Designing an antibody against a Cro-like phage regulator

The target is a Cro-like phage transcriptional regulator from Idiomarina: MTKIEAIKYFGSQRNLAAVLGKTEGAVSQWKRIPRGVQFELQVRTGGKLSVDTEYTNQPFNQRIETDAAA

The starting antibody Fv, with each chain numbered sequentially, is: VH: EVQLEESGPELVRPGTSVKISCKASGYDSTGPNLGWVKQRPGHGFEWIGDILRNYGIATNNEKFRGKAILTADTSSSTAYMQLSSLTSEDSAVYFCARLYLIEGDEDYWGQGTSVTVSS VL: DIVLTQAAFSNPVTLGASASISCRSSKSVDPSDPLNSMYWYLQKPGQSPQLLIYQISNRFSGAPDRFSGSGSGTDFTLRISRVEAEDVGVYYCAQFDDDDWTFGGGTKLEIK

Backbone model:
Amino acid sequence: MTKIEAIKYFGSQRNLAAVLGKTEGAVSQWKRIPRGVQFELQVRTGGKLSVDTEYTNQPFNQRIETDAAA
Amino acid sequence: EVQLEESGPELVRPGTSVKISCKASGYDSTGPNLGWVKQRPGHGFEWIGDILRNYGIATNNEKFRGKAILTADTSSSTAYMQLSSLTSEDSAVYFCARLYLIEGDEDYWGQGTSVTVSS
Amino acid sequence: DIVLTQAAFSNPVTLGASASISCRSSKSVDPSDPLNSMYWYLQKPGQSPQLLIYQISNRFSGAPDRFSGSGSGTDFTLRISRVEAEDVGVYYCAQFDDDDWTFGGGTKLEIK
Repeated sequence: MTKIEAIKYFGSQRNLAAVLGKTEGAVSQWKRIPRGVQFELQVRTGGKLSVDTEYTNQPFNQRIETDAAA
Repeated sequence: EVQLEESGPELVRPGTSVKISCKASGYDSTGPNLGWVKQRPGHGFEWIGDILRNYGIATNNEKFRGKAILTADTSSSTAYMQLSSLTSEDSAVYFCARLYLIEGDEDYWGQGTSVTVSS
Repeated sequence: DIVLTQAAFSNPVTLGASASISCRSSKSVDPSDPLNSMYWYLQKPGQSPQLLIYQISNRFSGAPDRFSGSGSGTDFTLRISRVEAEDVGVYYCAQFDDDDWTFGGGTKLEIK
């Protein structure tokens, strides 16, 4: 999911931060929702928000080197 | 289609509290967010705040902090707004709504609940 | 706080003519930020508000094609071509910004 898709689902950036237990400042600085957070959101929303497919198509023990937020 | 049904009109005394309900019917389709809006003649609309019904997480506009308490019962798909320490300034029509933000969102409004604060 | 300013009444129009309704914001709309934008609602007598325009100029599904929105910065306009009797009501602009909604005071459409 994109950050804007998650904000639409929860109605605001403030609500997205609240459901994640994170500060608004932390969420505000994201350009992309961190990988681990995307998996949490997929589980916690019952699949209404889905992880980006590039994260599901990688070996389970491989780290993604292009995103510092992981 | 989701329809929002609010509780009936309230005539209440100053200094008391009132609790308004908003129930969604039909299949929930797009997300947990439900907002509350106040309408007074000559004042337009004022955004009170919203609630994530599935999580019970509410966020109020600063102007309504301490005035409005937003809650939800996820088993009945019912949201609630309690207004406390009522004055004549609280006499208004109150709408529950999902406001459309960006493409692919939803726009639903309840029918409105009239609250009249009278001595 | 954001203030949205609307005249309480439109310039009177005849049926079938065009009408324009203006909204001025105390805070500029940022077109690069989809979470800072302008919306238009119609409230017909005795009804709940209905969305007409989202994000400045996009017509909401079910809004008649004679409604269009425009504007930039702090100045925004709703245009109604071929005004019909069913268009009578109060038109509100609304701005979403910093995770809060602000509404204008509304403009009543007058038909002469």

Every structure and every effect on binding described here comes from computation, with no experiment behind it.

We begin with phenylalanine in place of heavy Leu52 and glycine in place of light Asp99. The leucine, in CDR-H2, rests against the target's Phe10 and Asn15. The aspartate, in CDR-L3, lies along target residues Ser12 to Arg14 and hydrogen-bonds to their backbone, though it sits near the like-charged Glu24. Predicted affinity is much lower. The model cannot place this antibody reliably, so there are no new contacts to interpret.

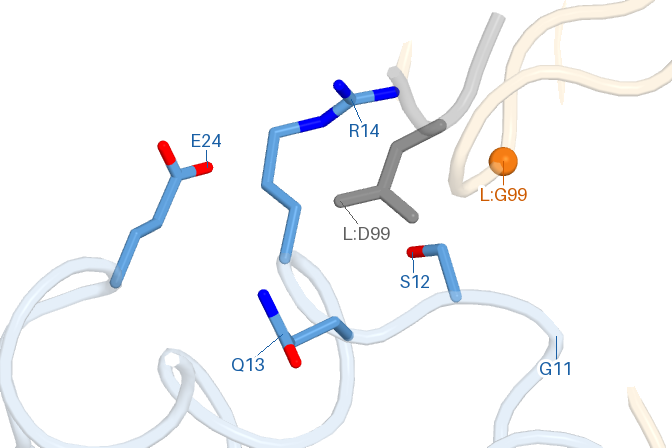
Glycine in place of light Asp99 near target Ser12, Gln13, Arg14 and Glu24, with the old side chain gray, the new residue orange and the target blue. Dashes in these pictures mark polar contacts in a single prediction; the text goes by what most predictions agree on, which may be fewer bonds.

The next candidate uses methionine in place of heavy Leu52, again with glycine in place of light Asp99, so the same contacts are at stake. It underperforms in silico. Methionine keeps the target's Phe10 and Asn15 and reaches Val19, while glycine holds only a backbone hydrogen bond to Arg14. Since only heavy position 52 differs between these two candidates, flexible methionine seems easier to accommodate there than a rigid ring.

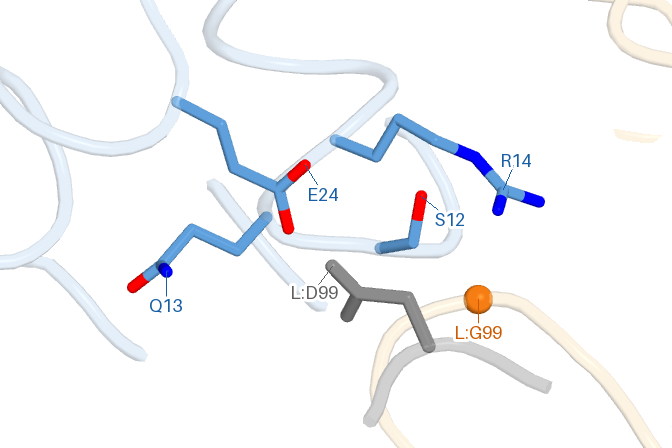
Glycine in place of light Asp99, with target Ser12, Gln13, Arg14 and Glu24.

Now take leucine in place of light Asp99, the hydrogen-bonding residue, and alanine in place of heavy Gly104, which grazes the target's Lys8 from CDR-H3. The pair is predicted to destabilize the complex severely. Leucine touches target Arg14 but cannot hydrogen-bond through its side chain, a plausible cost. Alanine finds no lasting contact, and neighboring heavy Asp105 loses target Lys8.

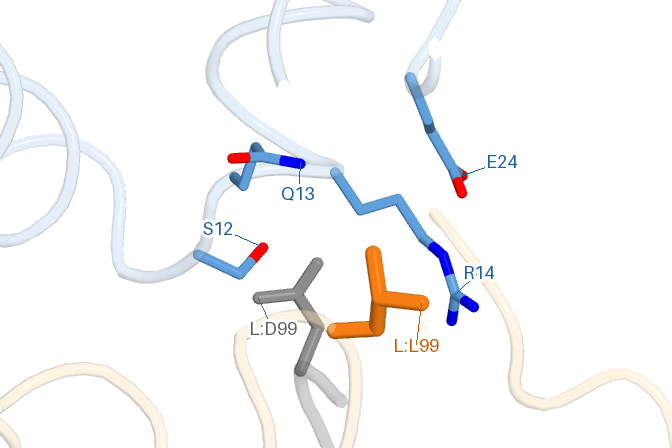
Leucine in place of light Asp99, beside target Ser12, Gln13, Arg14 and Glu24.

Next we have phenylalanine in place of both heavy Tyr55 and heavy Tyr100. Tyr55 lies against the target's Phe10 and Val19 and hydrogen-bonds to the backbone of Arg44; Tyr100 has no stable contact. This candidate outperforms the starting design in silico and becomes our baseline. Heavy Phe55 keeps the hydrophobic contacts and now packs against target Arg44, while heavy Phe100 stays clear of the target. A plain ring may suit this greasy patch better, though either mutation could be responsible.

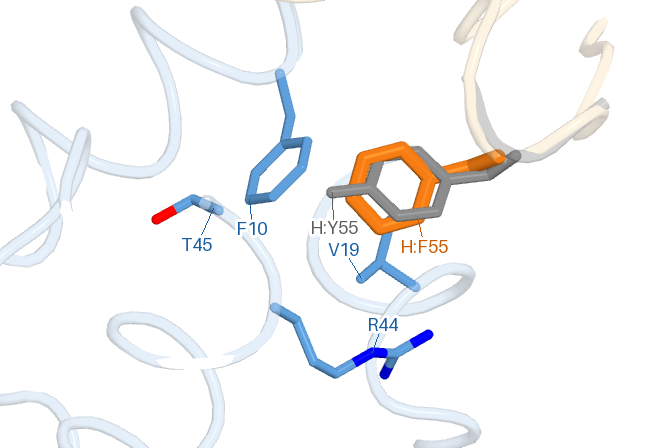
Phenylalanine in place of heavy Tyr55, among target Phe10, Val19, Arg44 and Thr45.

To that baseline we add alanine in place of heavy Asn33 and glycine in place of heavy Leu101. The asparagine, in CDR-H1, contacts the target's Phe10 and Gly11 and hydrogen-bonds to the Phe10 backbone. The leucine only brushes target Ile7, Lys8 and Gly11. Predicted affinity is higher, and both mutations join the baseline. Alanine still touches Phe10, and its backbone now bonds to that of target Tyr9. Heavy Phe100 meets target Lys8, and heavy Asp28 forms a salt bridge with target Lys48. Smaller residues may let the loops settle differently, a gain that outweighs a few lost contacts.

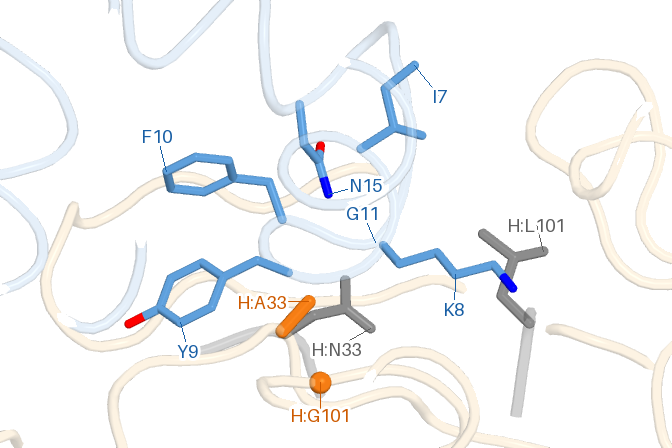
Alanine in place of heavy Asn33 and glycine in place of heavy Leu101, with target Ile7 through Gly11 and Asn15.

Consider valine in place of heavy Leu52, against the target's Phe10 and Asn15, and glutamate in place of heavy Gly104, at the edge of target Lys8. Predicted affinity is far lower than the baseline's. Valine keeps the same neighbors, and glutamate never pairs with the lysine. The contacts explain little, though the loop may need glycine's flexibility.

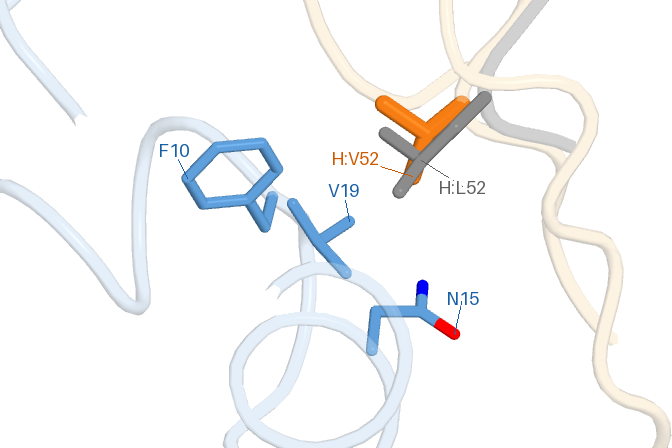
Valine in place of heavy Leu52, facing target Phe10, Asn15 and Val19.

Valine in place of heavy Leu52 comes next with tyrosine in place of light Asp97, which has no lasting hold on the target. This combination underperforms in silico. Tyrosine makes no stable contact either, and valine still touches the target's Phe10 and Asn15. The shorter side chain may simply fill that space less well.

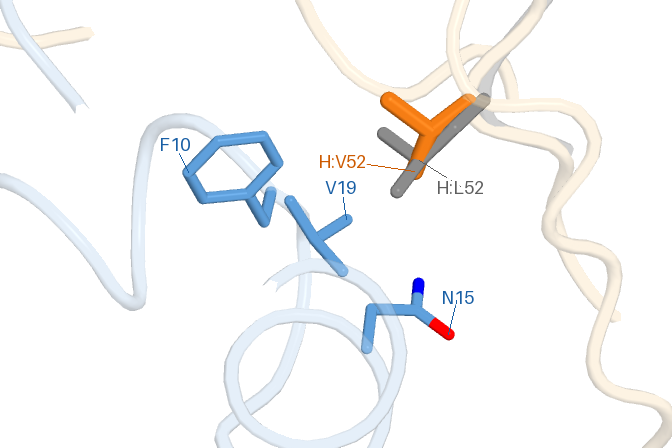
Target Phe10, Asn15 and Val19 around valine in place of heavy Leu52.

What about isoleucine in place of heavy Leu52, with tyrosine in place of heavy Phe100? The leucine meets the target's Phe10 and Asn15, and the phenylalanine now meets Lys8 and Gly11. Together the mutations are predicted to destabilize the complex greatly. Isoleucine keeps leucine's partners, but tyrosine loses Gly11, and heavy Ile102 lets go of target Tyr9 and Lys48. The hydroxyl may displace CDR-H3, and isoleucine's earlier branch point may also fit poorly.

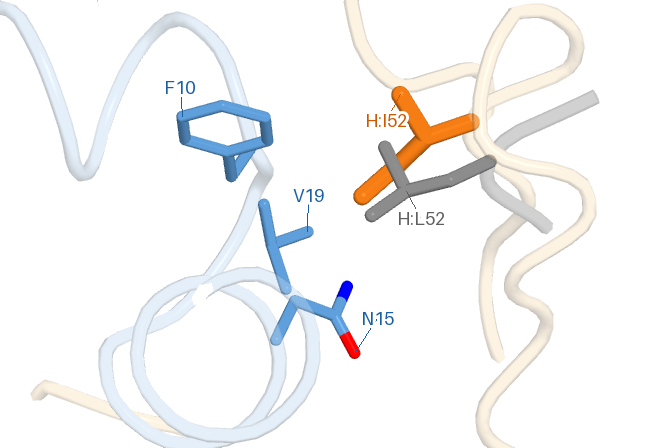
Isoleucine in place of heavy Leu52, near target Phe10, Asn15 and Val19.

Moving to CDR-L3, we try glutamate in place of both light Asp98 and light Asp100. The former skims the target's Arg14, and the latter has no stable contact in the baseline. The candidate underperforms badly in silico. Neither glutamate engages the target, and the distant salt bridge between heavy Asp28 and target Lys48 disappears. With charge unchanged, the extra length may disturb the loop's shape.

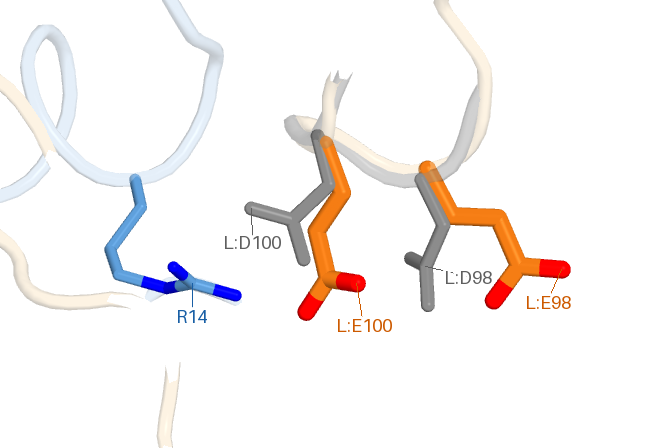
Glutamate in place of light Asp98 and Asp100, with target Arg14.

Another candidate pairs valine in place of heavy Leu52, beside the target's Phe10 and Asn15, with leucine in place of light Phe60, a CDR-L2 residue without steady target contact. Predicted affinity is lower. Local contacts look unchanged, but the bonds to target Lys48 and the Tyr9 backbone are lost. Valine has now fared worse with three different partners, which suggests that it contributes to the cost.

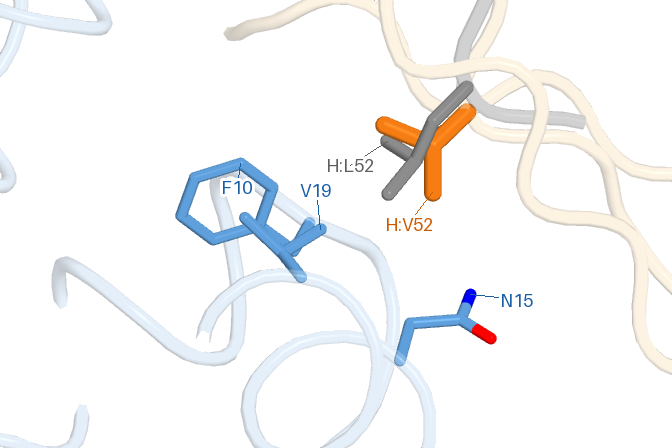
Valine in place of heavy Leu52, shown against target Phe10, Asn15 and Val19.

Now we put asparagine in place of heavy Ala33, which bonds to the target's Tyr9 backbone and touches Phe10, and isoleucine in place of heavy Leu34, which has no regular contact. The complex is predicted to be strongly destabilized. Asparagine recovers its old contacts with target Phe10 and Gly11 but lacks the Tyr9 bond. That fits a preference for a small residue, although isoleucine could be distorting the loop without touching the target.

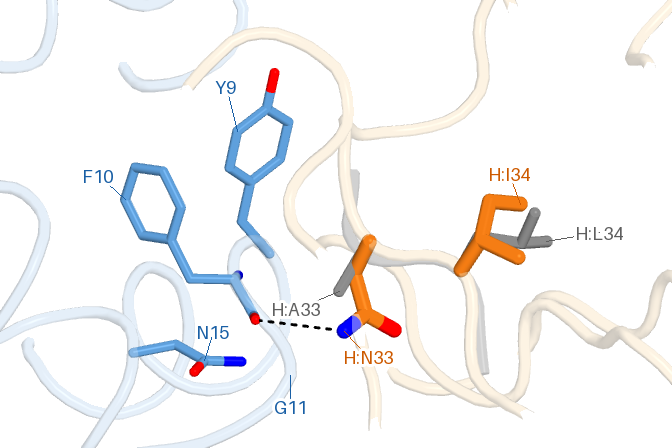
Asparagine in place of heavy Ala33 and isoleucine in place of heavy Leu34, near target Tyr9, Phe10, Gly11 and Asn15.

Next come aspartate in place of heavy Thr59, which hydrogen-bonds to the target's Asn15, and glutamate in place of light Asp99, which bonds to the backbone of target Gln13 and Arg14. Predicted affinity is much lower. Both new acids form salt bridges with Arg14, but the original hydrogen bonds vanish, and the glutamate remains near target Glu24. Apparently, pairing with an exposed charge does not replace well-placed hydrogen bonds.

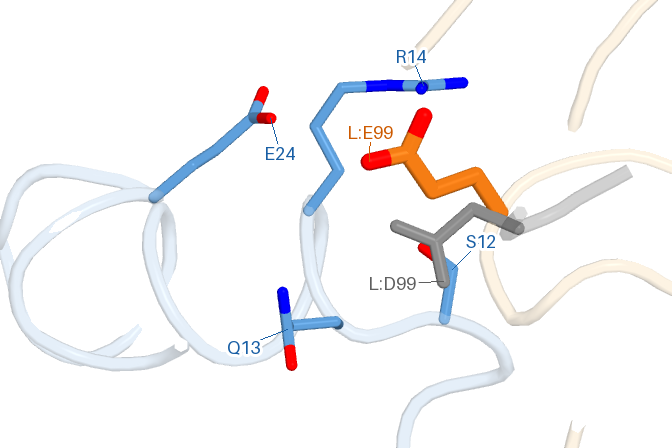
Glutamate in place of light Asp99, alongside target Ser12, Gln13, Arg14 and Glu24.

Then we have asparagine in place of heavy Gly31, which lightly touches the target's Tyr9, and leucine in place of heavy Asp50, another hydrogen-bond partner of target Asn15. In silico, this candidate underperforms by a wide margin. Asparagine packs against Tyr9 and leucine against target Gly11, but the bond to Asn15 is gone. Leaving that amide short of a polar partner is a likely cost.

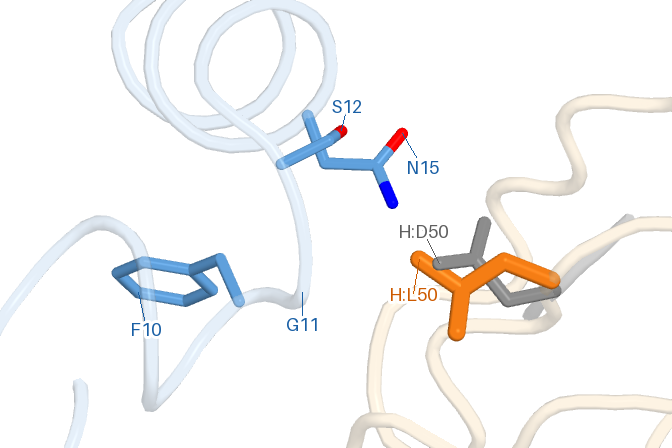
Leucine in place of heavy Asp50, near target Phe10, Gly11, Ser12 and Asn15.

Take tyrosine in place of heavy Phe100, against the target's Lys8 and Gly11, and phenylalanine in place of light Leu35, which covers target Ile4, Ile7 and Lys8 from CDR-L1. Predicted affinity is again far lower. The light-chain ring keeps the isoleucines but misses Lys8, and the tyrosine disengages. Heavy Ile102 loses target Tyr9 and Lys48, just as it did when tyrosine last returned, strengthening the suspicion that the hydroxyl shifts CDR-H3.

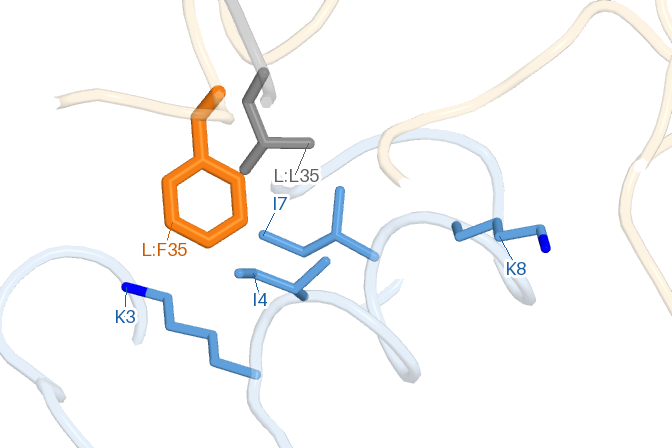
Phenylalanine in place of light Leu35, with target Lys3, Ile4, Ile7 and Lys8.

We turn to glutamate in place of light Leu35, on that same patch, and threonine in place of heavy Gly101, which brushes the target's Lys8 and Tyr9. These mutations are predicted to destabilize the complex markedly. Glutamate only grazes target Ile7 and Gln13, and threonine makes no lasting contact. A charge probably suits the isoleucine surface poorly, and threonine may crowd the space that glycine freed.

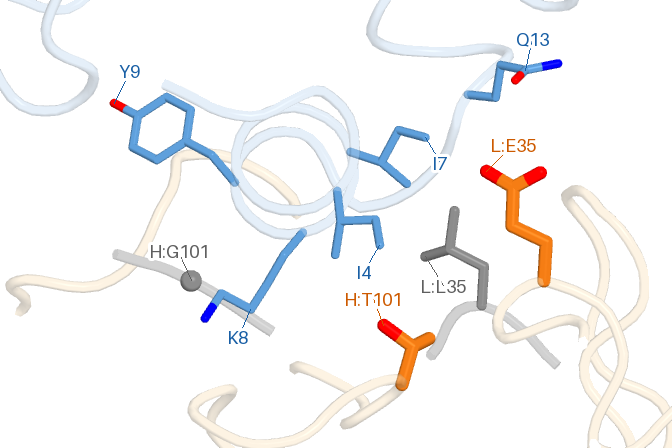
Glutamate in place of light Leu35 and threonine in place of heavy Gly101, with target Ile4, Ile7, Lys8, Tyr9 and Gln13.

Here is phenylalanine in place of heavy Pro32, which rests on the target's Tyr9, with tryptophan in place of heavy Ile57, which rests on target Ala18 and Val19. The candidate greatly underperforms the baseline in silico. Phenylalanine keeps Tyr9, but tryptophan loses Val19, and light Asp99 loses its bond to target Gln13. The bulky rings may push the partners out of register.

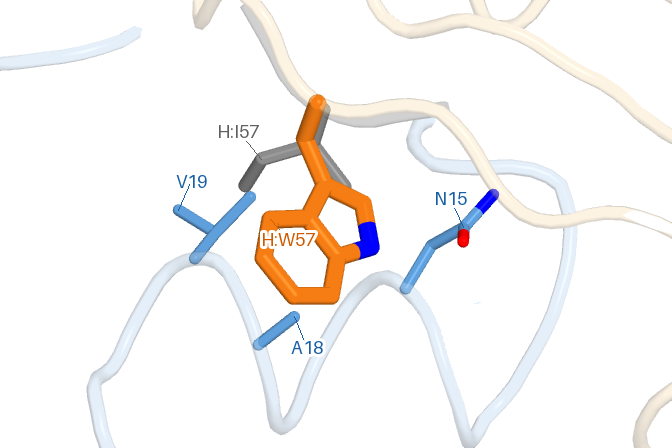
Tryptophan in place of heavy Ile57, beside target Asn15, Ala18 and Val19.

Now consider leucine in place of heavy Ile57, on the target's Ala18 and Val19, and isoleucine in place of light Tyr39, which just reaches target Lys8. Predicted affinity is sharply lower. Leucine keeps both partners and isoleucine has none, while the bonds to target Lys48 and the Tyr9 backbone disappear. The local contacts do not explain so large a loss.

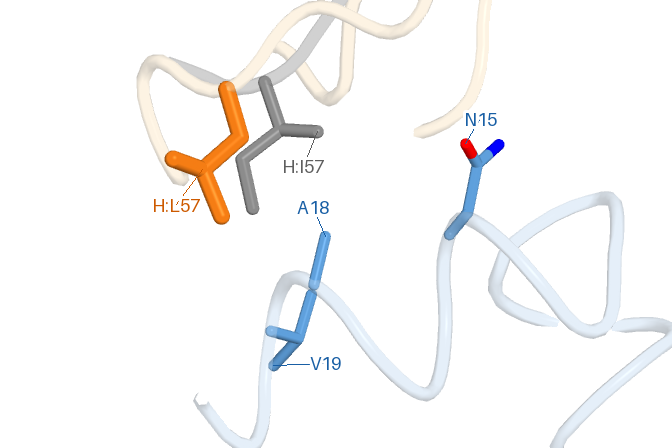
Leucine in place of heavy Ile57, near target Asn15, Ala18 and Val19.

The best design overall is therefore the baseline with four heavy-chain mutations: phenylalanine in place of Tyr55 and Tyr100, alanine in place of Asn33, and glycine in place of Leu101. Its predicted affinity is higher than that of the starting design, and its interface is modelled with confidence.

Its sequence is: VH: EVQLEESGPELVRPGTSVKISCKASGYDSTGPALGWVKQRPGHGFEWIGDILRNFGIATNNEKFRGKAILTADTSSSTAYMQLSSLTSEDSAVYFCARLFGIEGDEDYWGQGTSVTVSS VL: DIVLTQAAFSNPVTLGASASISCRSSKSVDPSDPLNSMYWYLQKPGQSPQLLIYQISNRFSGAPDRFSGSGSGTDFTLRISRVEAEDVGVYYCAQFDDDDWTFGGGTKLEIK

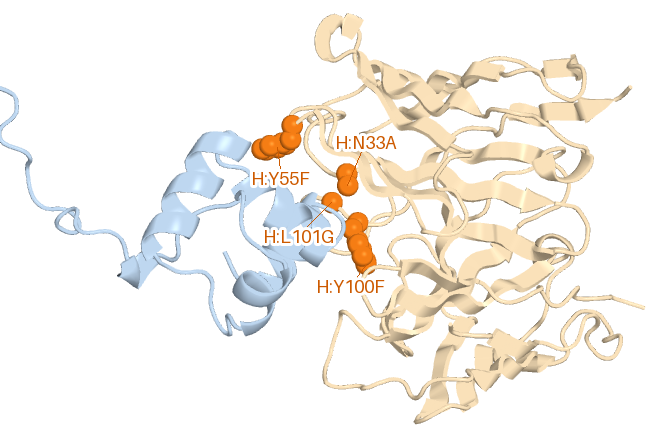
The whole final complex, with the target pale blue, the antibody pale orange and side chains that differ from the start as orange spheres.

So what does this target want? Because the mutations came in pairs, preferences at single positions remain inferences. The predictions favor closely fitted hydrophobic side chains: heavy Leu52, Phe55 and Ile57 over the target's Phe10, Ala18 and Val19, and light Leu35 over target Ile4 and Ile7. Around target Lys8 to Gly11, they favor small residues at heavy 33, 101 and 104, with heavy Pro32, Phe100 and Ile102 supplying the packing.

They also favor keeping the polar partners: heavy Asp50 and Thr59 for target Asn15, light Asp99 for the backbone of target Gln13 and Arg14, and heavy Asp28 and Asp105 for target Lys48 and Lys8, respectively. They weigh against large rings at heavy 32, 52 and 57 or light 35, a charge on the isoleucine patch, longer acids in CDR-L3, and trading hydrogen bonds for salt bridges to target Arg14.